Student: The target is the ribosomal silencing factor RsfS.

Its sequence is: MQLEPQIKTQLQAIVEAARERRAEDVVALDLTEVSSSLEYFVICTASAGLQLNAVQENIREKAQEAGLPRPSIEGPSERWLLLAFGGSIVVHIMTKDAREYYDLEGLWSDAKVLDL

The starting minibinder is: SRVKELNKDFDELEKELKELKKVAKKDPELVRRTAEKIIKIIKRIRKKAKKPSKELEEFLSIAKKVRDDTEDAYLFAFDLLGKIGNLREEIINQ

Computed backbone of the complex, before any changes:
């Protein structure tokens, strides 16, 4: 199973954007074999408030430069924000305590982890 | 038949997960009541399953977390909706 080159570039841009703002534990998942409606996740950790906002702003900017549409912002709480880029890429930005409590990686443990 | 009843249960589950997304930002009591419906539907599906399912137990666990702490209901509903199709196929094809 291979990533299409454009998707790989877009995922790399998102992962790099998160790391540029010091997000921790950045993980990319390929859901295409385990979900009929979702394709790719990026999950990362940031502190609430200023860092979480800085991470999401940089991700939005770099994703647009990589050809992704303007994302919808879903859910937001003080500790968890979701960016949905059309039907292809979803980014979860979570505080450490939220990430541990909700365990999205456990829910998606059957997904392929991408090396980006 | 078992398959027909399971498909109806999964259709109902999907409907209630969509309702959970809709009510998530509006009223904690509606969120709690919707989560309780989801828990009941998952238990009905579990009763009809031929084999234990780890993924079904994860759905149940998450639904209980949403009932007990309603703040992030939208995000859970989003992820569960992304997973429901594979769960349906797993349970039906036992």

Tutor: All structures and outcomes here are computed predictions, with no binding measured.

Student: The first design changes binder Phe76, which rests against the target's Tyr102, to His. Where does it stand in binding relative to its parent, the starting sequence?

Tutor: It is predicted to fall behind, so the parent stays. No reliable bound arrangement emerges, but histidine may be too polar for this spot on the binder's fourth helix.

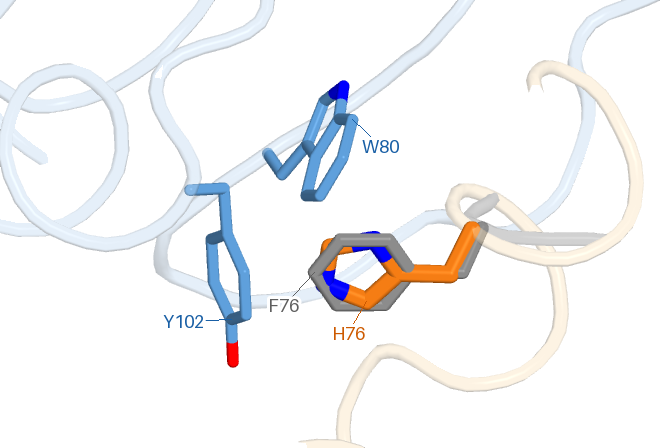
Phe76 to His, with the old side chain in gray, the new one in orange, and target Trp80 and Tyr102 in blue. Throughout, dashed lines are the polar contacts of just the one model drawn; the text follows the consensus of the predictions, so the two can differ.

Student: On the same helix, Phe78 touches target Leu38, Leu82 and Val90. Is it fair to say that Phe78 to Met outperforms the parent?

Tutor: No, it is predicted to underperform, and its placement on the target is uncertain. Methionine is also hydrophobic, so this patch probably prefers the broad, rigid ring to a flexible chain.

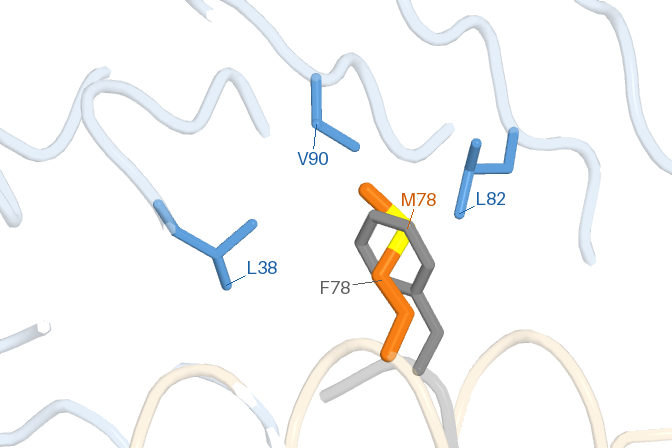
Phe78 to Met, with target Leu38, Leu82 and Val90.

Student: Binder Gly82 makes a backbone hydrogen bond to target Ser35. Does Gly82 to Leu enhance affinity?

Tutor: No, predicted affinity is diminished, with no dependable binding geometry. The helix probably passes too close to the target's loop to fit a leucine.

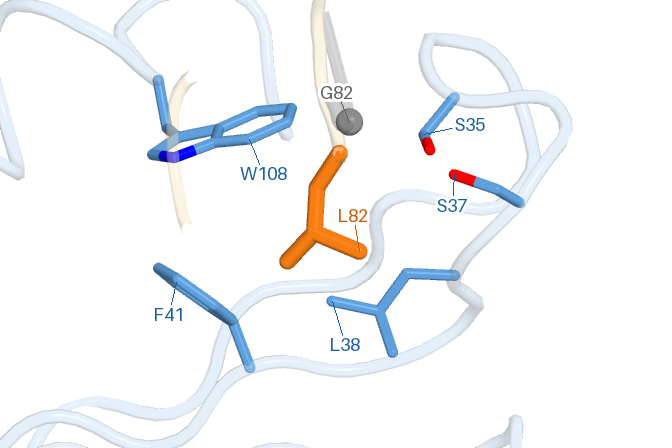
Gly82 to Leu, with target Ser35, Ser37, Leu38, Phe41 and Trp108.

Student: Binder Leu81 only grazes target Ser37. Where does Leu81 to Lys stand?

Tutor: Behind the parent in predicted binding, and the complex is uncertain. So faint a contact doesn't explain that; perhaps leucine supports the binder's own fold.

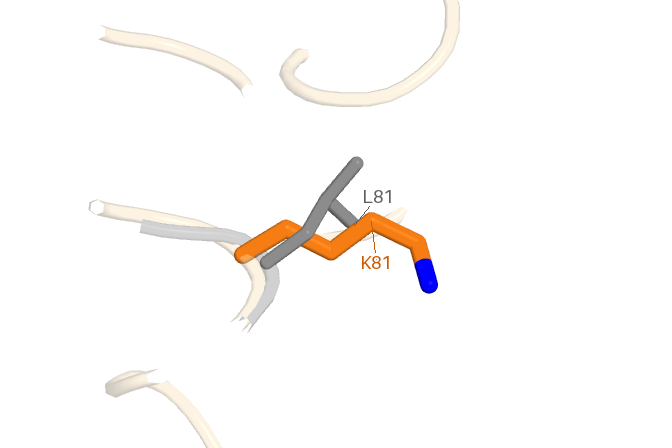
Leu81 to Lys, with no target residue near enough to be drawn.

Student: Binder Lys83 hydrogen-bonds to the target's Leu107 backbone, lies against Trp108 and forms a salt bridge with Asp110. Does Lys83 to Tyr outperform the parent?

Tutor: No, predicted performance is on par, and lysine stays. Tyrosine loses both polar links but lies against target Leu107 and Trp108, which may compensate.

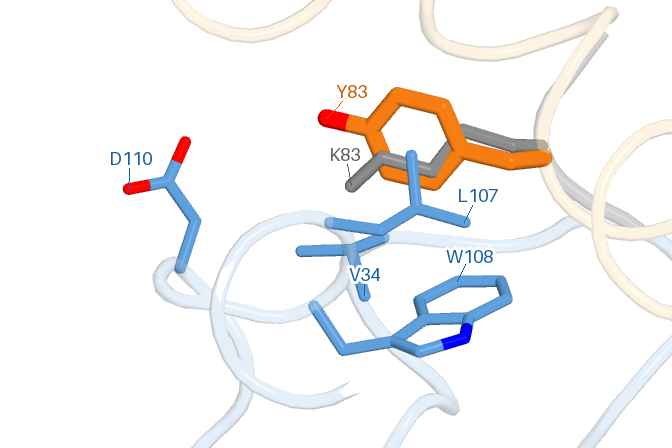
Lys83 to Tyr, with target Val34, Leu107, Trp108 and Asp110.

Student: Back at the glycine whose backbone bonds to target Ser35, does Gly82 to Phe enhance affinity?

Tutor: No, computed affinity is diminished, and the binder cannot be placed with confidence. Together with the leucine result, this suggests there is little room for a bulky side chain.

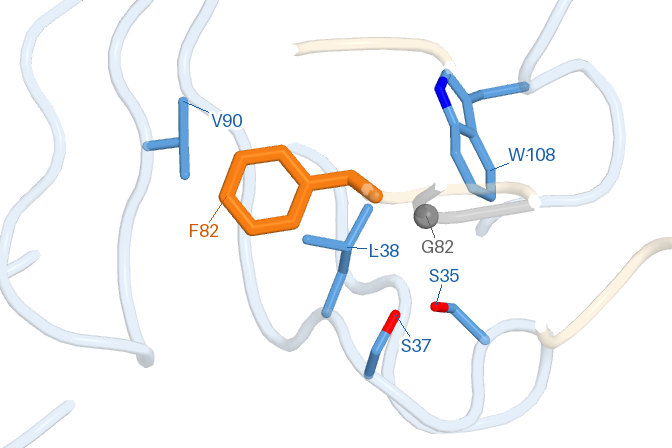
Gly82 to Phe, with target Ser35, Ser37, Leu38, Val90 and Trp108.

Student: On the binder's third helix, Glu58 just brushes target Gly106 and Leu107. Where does Glu58 to Lys stand?

Tutor: Ahead in predicted binding, so this design becomes the parent. Lysine settles against both residues and hydrogen-bonds to the target's Gly106 backbone and Ser109. Its longer reach and ability to donate hydrogen bonds probably suit those oxygen atoms.

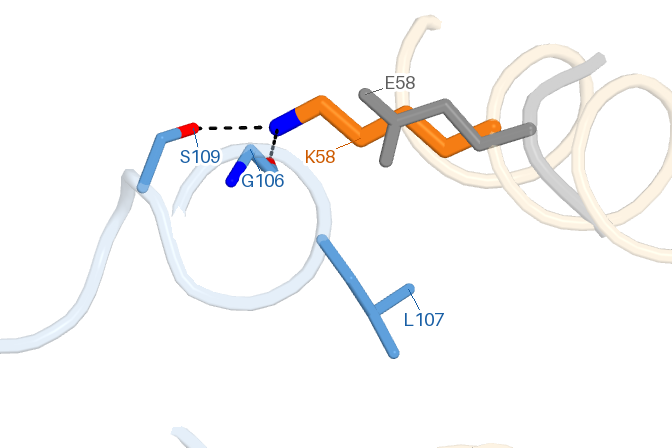
Glu58 to Lys, with target Gly106, Leu107 and Ser109.

Student: On the fourth helix, Asp79 sits against target Phe41 and Leu104 and hydrogen-bonds to His92 and Trp108. Does Asp79 to Asn enhance affinity over the new parent?

Tutor: Yes, predicted affinity is greatly enhanced, and the replacement is carried forward. Asparagine keeps those contacts except the His92 bond, while binder Phe78 gains contact with target Phe41. Burying a charge among hydrophobic groups is costly, so a neutral amide of similar size likely fits better.

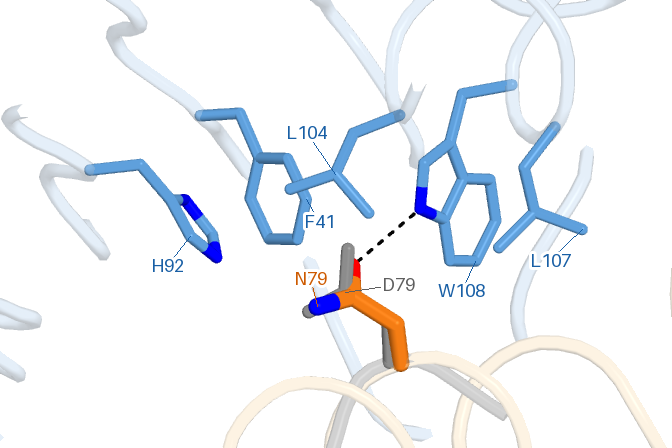
Asp79 to Asn, with target Phe41, His92, Leu104 and Trp108.

Student: That asparagine now touches target Phe41 and Leu104 and bonds to Trp108. Does Asn79 to Glu put the design ahead, behind or level?

Tutor: Far behind in the prediction, so asparagine stays. Glutamate keeps these contacts and restores the bond to target His92, but it returns a negative charge on a longer chain, which probably outweighs the extra bond. Binder Glu55 also ends up near the like-charged target Asp110.

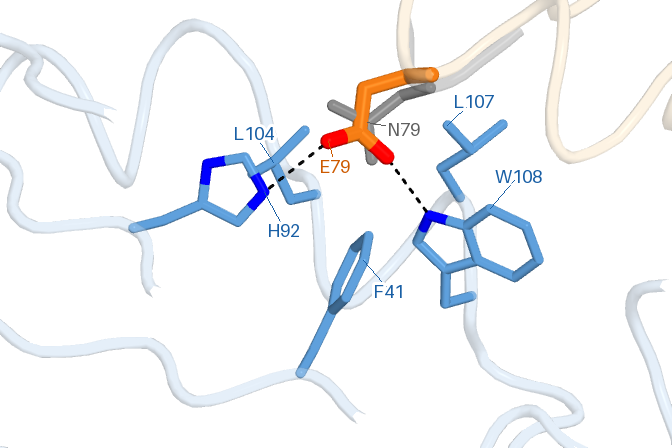
Asn79 to Glu, with target Phe41, His92, Leu104 and Trp108.

Student: Early in the fourth helix, Tyr74 leans on target Glu74 and Trp80. Where does Tyr74 to Lys stand?

Tutor: Behind the parent in modelled binding. Lysine forms a salt bridge with target Glu74 but loses the contact with Trp80. The charge pair apparently cannot make up for the ring's packing.

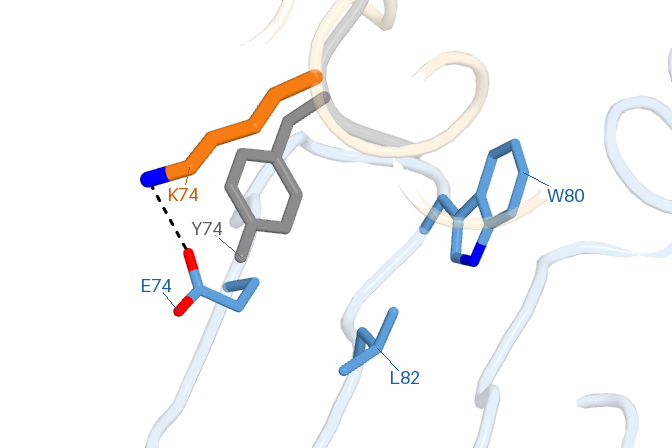
Tyr74 to Lys, with target Glu74, Trp80 and Leu82.

Student: Does Tyr74 to Arg, replacing the same ring against target Glu74 and Trp80, outperform the parent?

Tutor: No, it is expected to underperform. Arginine also trades the packing for a salt bridge with target Glu74. Elsewhere, binder Leu75 gains contact with target Leu82, while binder Lys25 loses target Gly75. Both replacements suggest that the ring matters more here than an opposite charge.

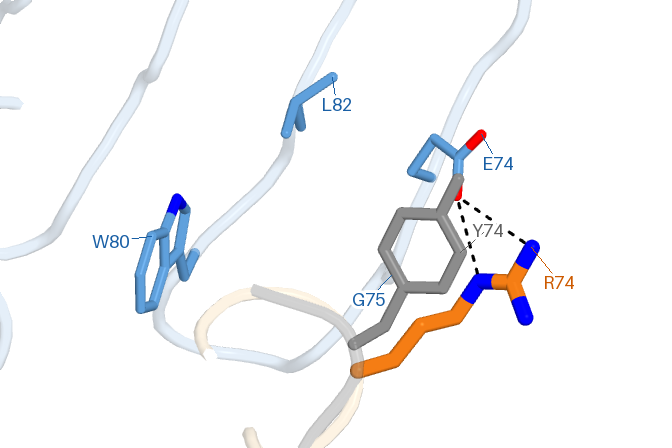
Tyr74 to Arg, with target Glu74, Gly75, Trp80 and Leu82.

Student: In this parent, Lys83 touches target Leu107 and Trp108, with its bond to the Leu107 backbone and its bridge to Asp110. Does Lys83 to Trp enhance affinity?

Tutor: No, predicted affinity is sharply diminished. Only the Trp108 contact survives, and binder Lys25, Leu80 and Asn86 lose their packing against target Gly75, Leu107 and Val34, respectively. The bulky double ring may disturb how the whole binder sits.

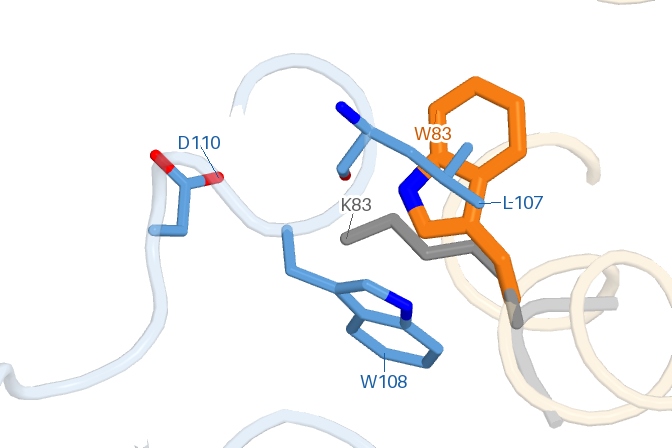
Lys83 to Trp, with target Leu107, Trp108 and Asp110.

Student: Where does Lys83 to Leu stand, replacing that lysine beside target Leu107, Trp108 and Asp110?

Tutor: It is predicted to trail the parent. Leucine still touches Leu107 and Trp108 but can form neither the hydrogen bond nor the salt bridge, which likely accounts for the drop.

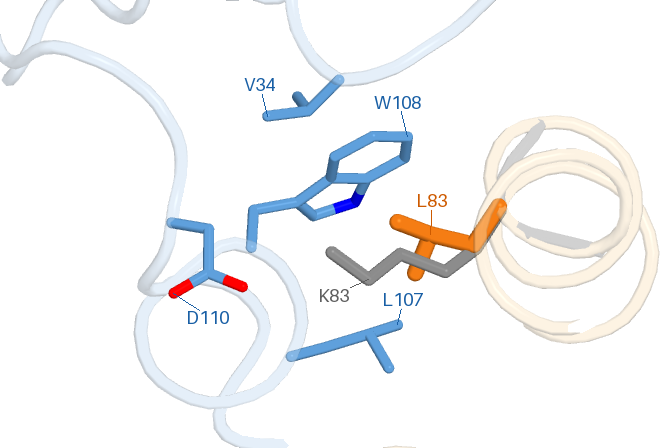
Lys83 to Leu, with target Val34, Leu107, Trp108 and Asp110.

Student: Binder Phe78 now nestles among target Leu38, Phe41, Leu82 and Val90. Is it fair to say that Phe78 to His outperforms the parent?

Tutor: No, it underperforms in the prediction. Of those four, histidine reaches only Leu82. A smaller, more polar ring seems a poor match for this hydrophobic patch.

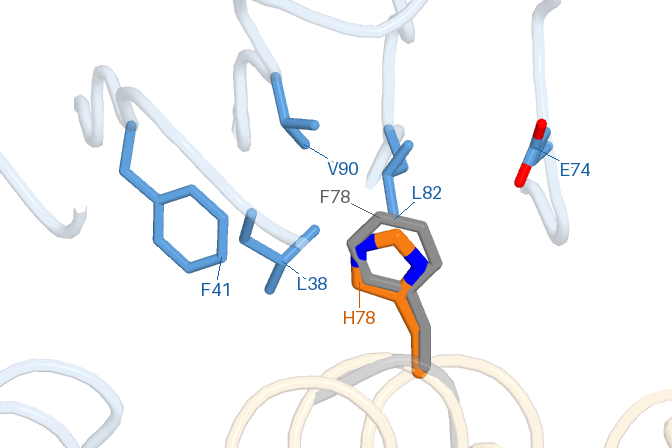
Phe78 to His, with target Leu38, Phe41, Leu82 and Val90.

Student: Returning to the lysine that engages target Leu107, Trp108 and Asp110, does Lys83 to His enhance affinity?

Tutor: No, computed affinity is greatly diminished. Histidine touches Leu107 and Trp108 but, being shorter and mostly neutral, makes neither polar link. Their loss is probably only part of the reason, since tyrosine also lacks them yet matches the starting parent. The contacts don't explain that difference.

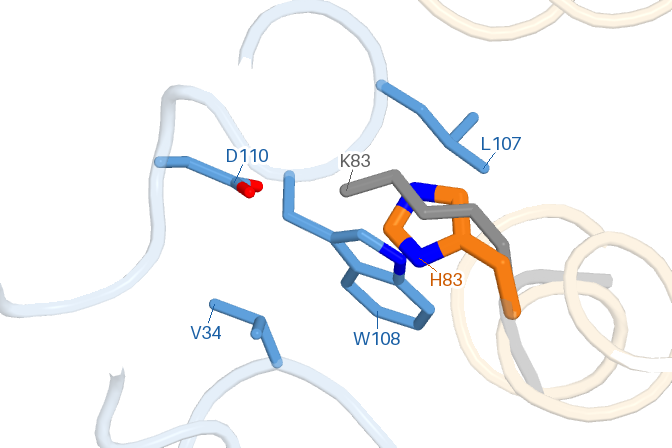
Lys83 to His, with target Val34, Leu107, Trp108 and Asp110.

Student: Farther along the helix, Asn86 touches target Val34 and hydrogen-bonds to its backbone. Where does Asn86 to Trp stand?

Tutor: About level with the parent in predicted binding, so asparagine stays. Tryptophan loses the bond but still touches Val34, and its larger surface may offset the loss.

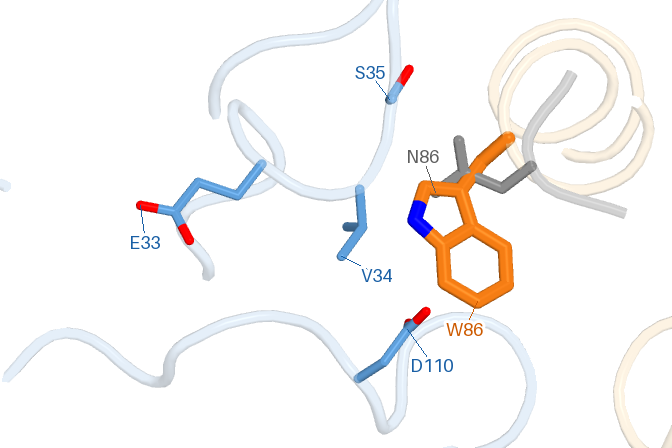
Asn86 to Trp, with target Glu33, Val34, Ser35 and Asp110.

Student: Binder Phe76 still rests against target Tyr102. Does Phe76 to Leu outperform the parent?

Tutor: Yes, it is predicted to, and it becomes the parent. Leucine touches target Trp80 as well as Tyr102. Binder Lys65 gains target Tyr102, and binder Leu75 gains target Gly75 and Leu82, though binder Lys25 loses Gly75. A smaller side chain that remains nonpolar, unlike histidine, may let the surfaces fit more closely.

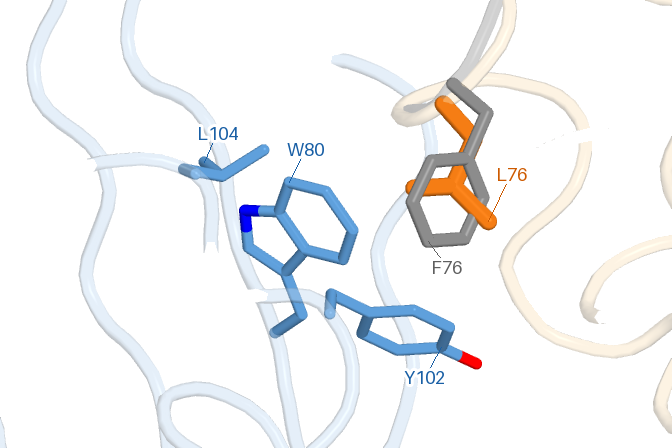
Phe76 to Leu, with target Trp80, Tyr102 and Leu104.

Student: Next door, binder Leu75 contacts target Gly75, Trp80 and Leu82. Does Leu75 to Ile enhance affinity?

Tutor: Yes, predicted affinity is enhanced, and the replacement is kept. Isoleucine touches the same three residues, and binder Lys25 regains target Gly75. The different branching may improve the fit, though such similar contacts leave the reason unclear.

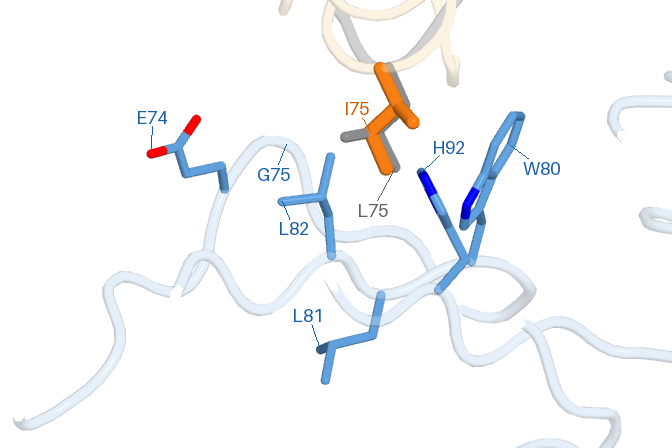
Leu75 to Ile, with target Gly75, Trp80 and Leu82 among the residues drawn.

Student: Which design is best overall?

Tutor: The one combining Glu58 to Lys, Asp79 to Asn, Phe76 to Leu and Leu75 to Ile. It is predicted to bind far better than the start, with a confidently modelled interface.

Its sequence is: SRVKELNKDFDELEKELKELKKVAKKDPELVRRTAEKIIKIIKRIRKKAKKPSKELEKFLSIAKKVRDDTEDAYILAFNLLGKIGNLREEIINQ

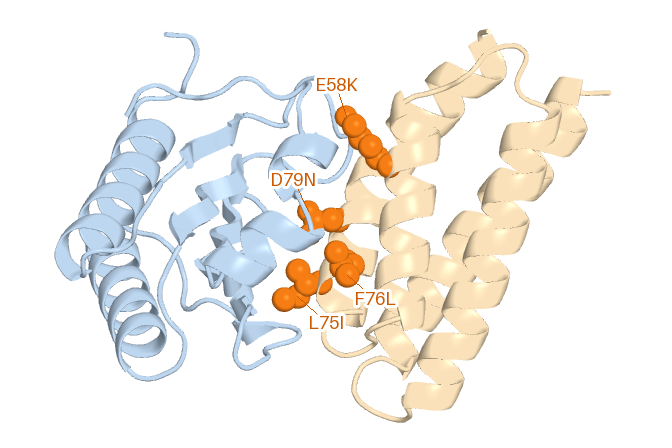
The whole final complex, with the target in pale blue, the binder in pale orange and the side chains that differ from the start as orange spheres.

Student: What does this target want from a binder?

Tutor: The predictions favor an interface carried mainly by the binder's fourth helix, with a nonpolar center: Ile75 against target Trp80 and Leu82, Leu76 against target Trp80 and Tyr102, and Phe78 among target Leu38, Phe41, Leu82 and Val90. At binder position 79, they strongly favor a neutral amide that bonds to target Trp108.

Around that center, they favor the tyrosine ring at binder position 74, a lysine at 58 reaching target Gly106 and Ser109, and a lysine at 83 reaching target Leu107 and Asp110. Tyrosine at 83 and tryptophan at 86 are tolerated in the parents where they are tried, without gain.

On the binder, the predictions argue against negative charge at 79, bulk in place of Gly82, histidine at 76 or 78, methionine at 78, positive charge at 74, lysine at 81, and tryptophan, histidine or leucine at 83. An added salt bridge or hydrogen bond does not appear to pay here when it costs good packing or buries a charge.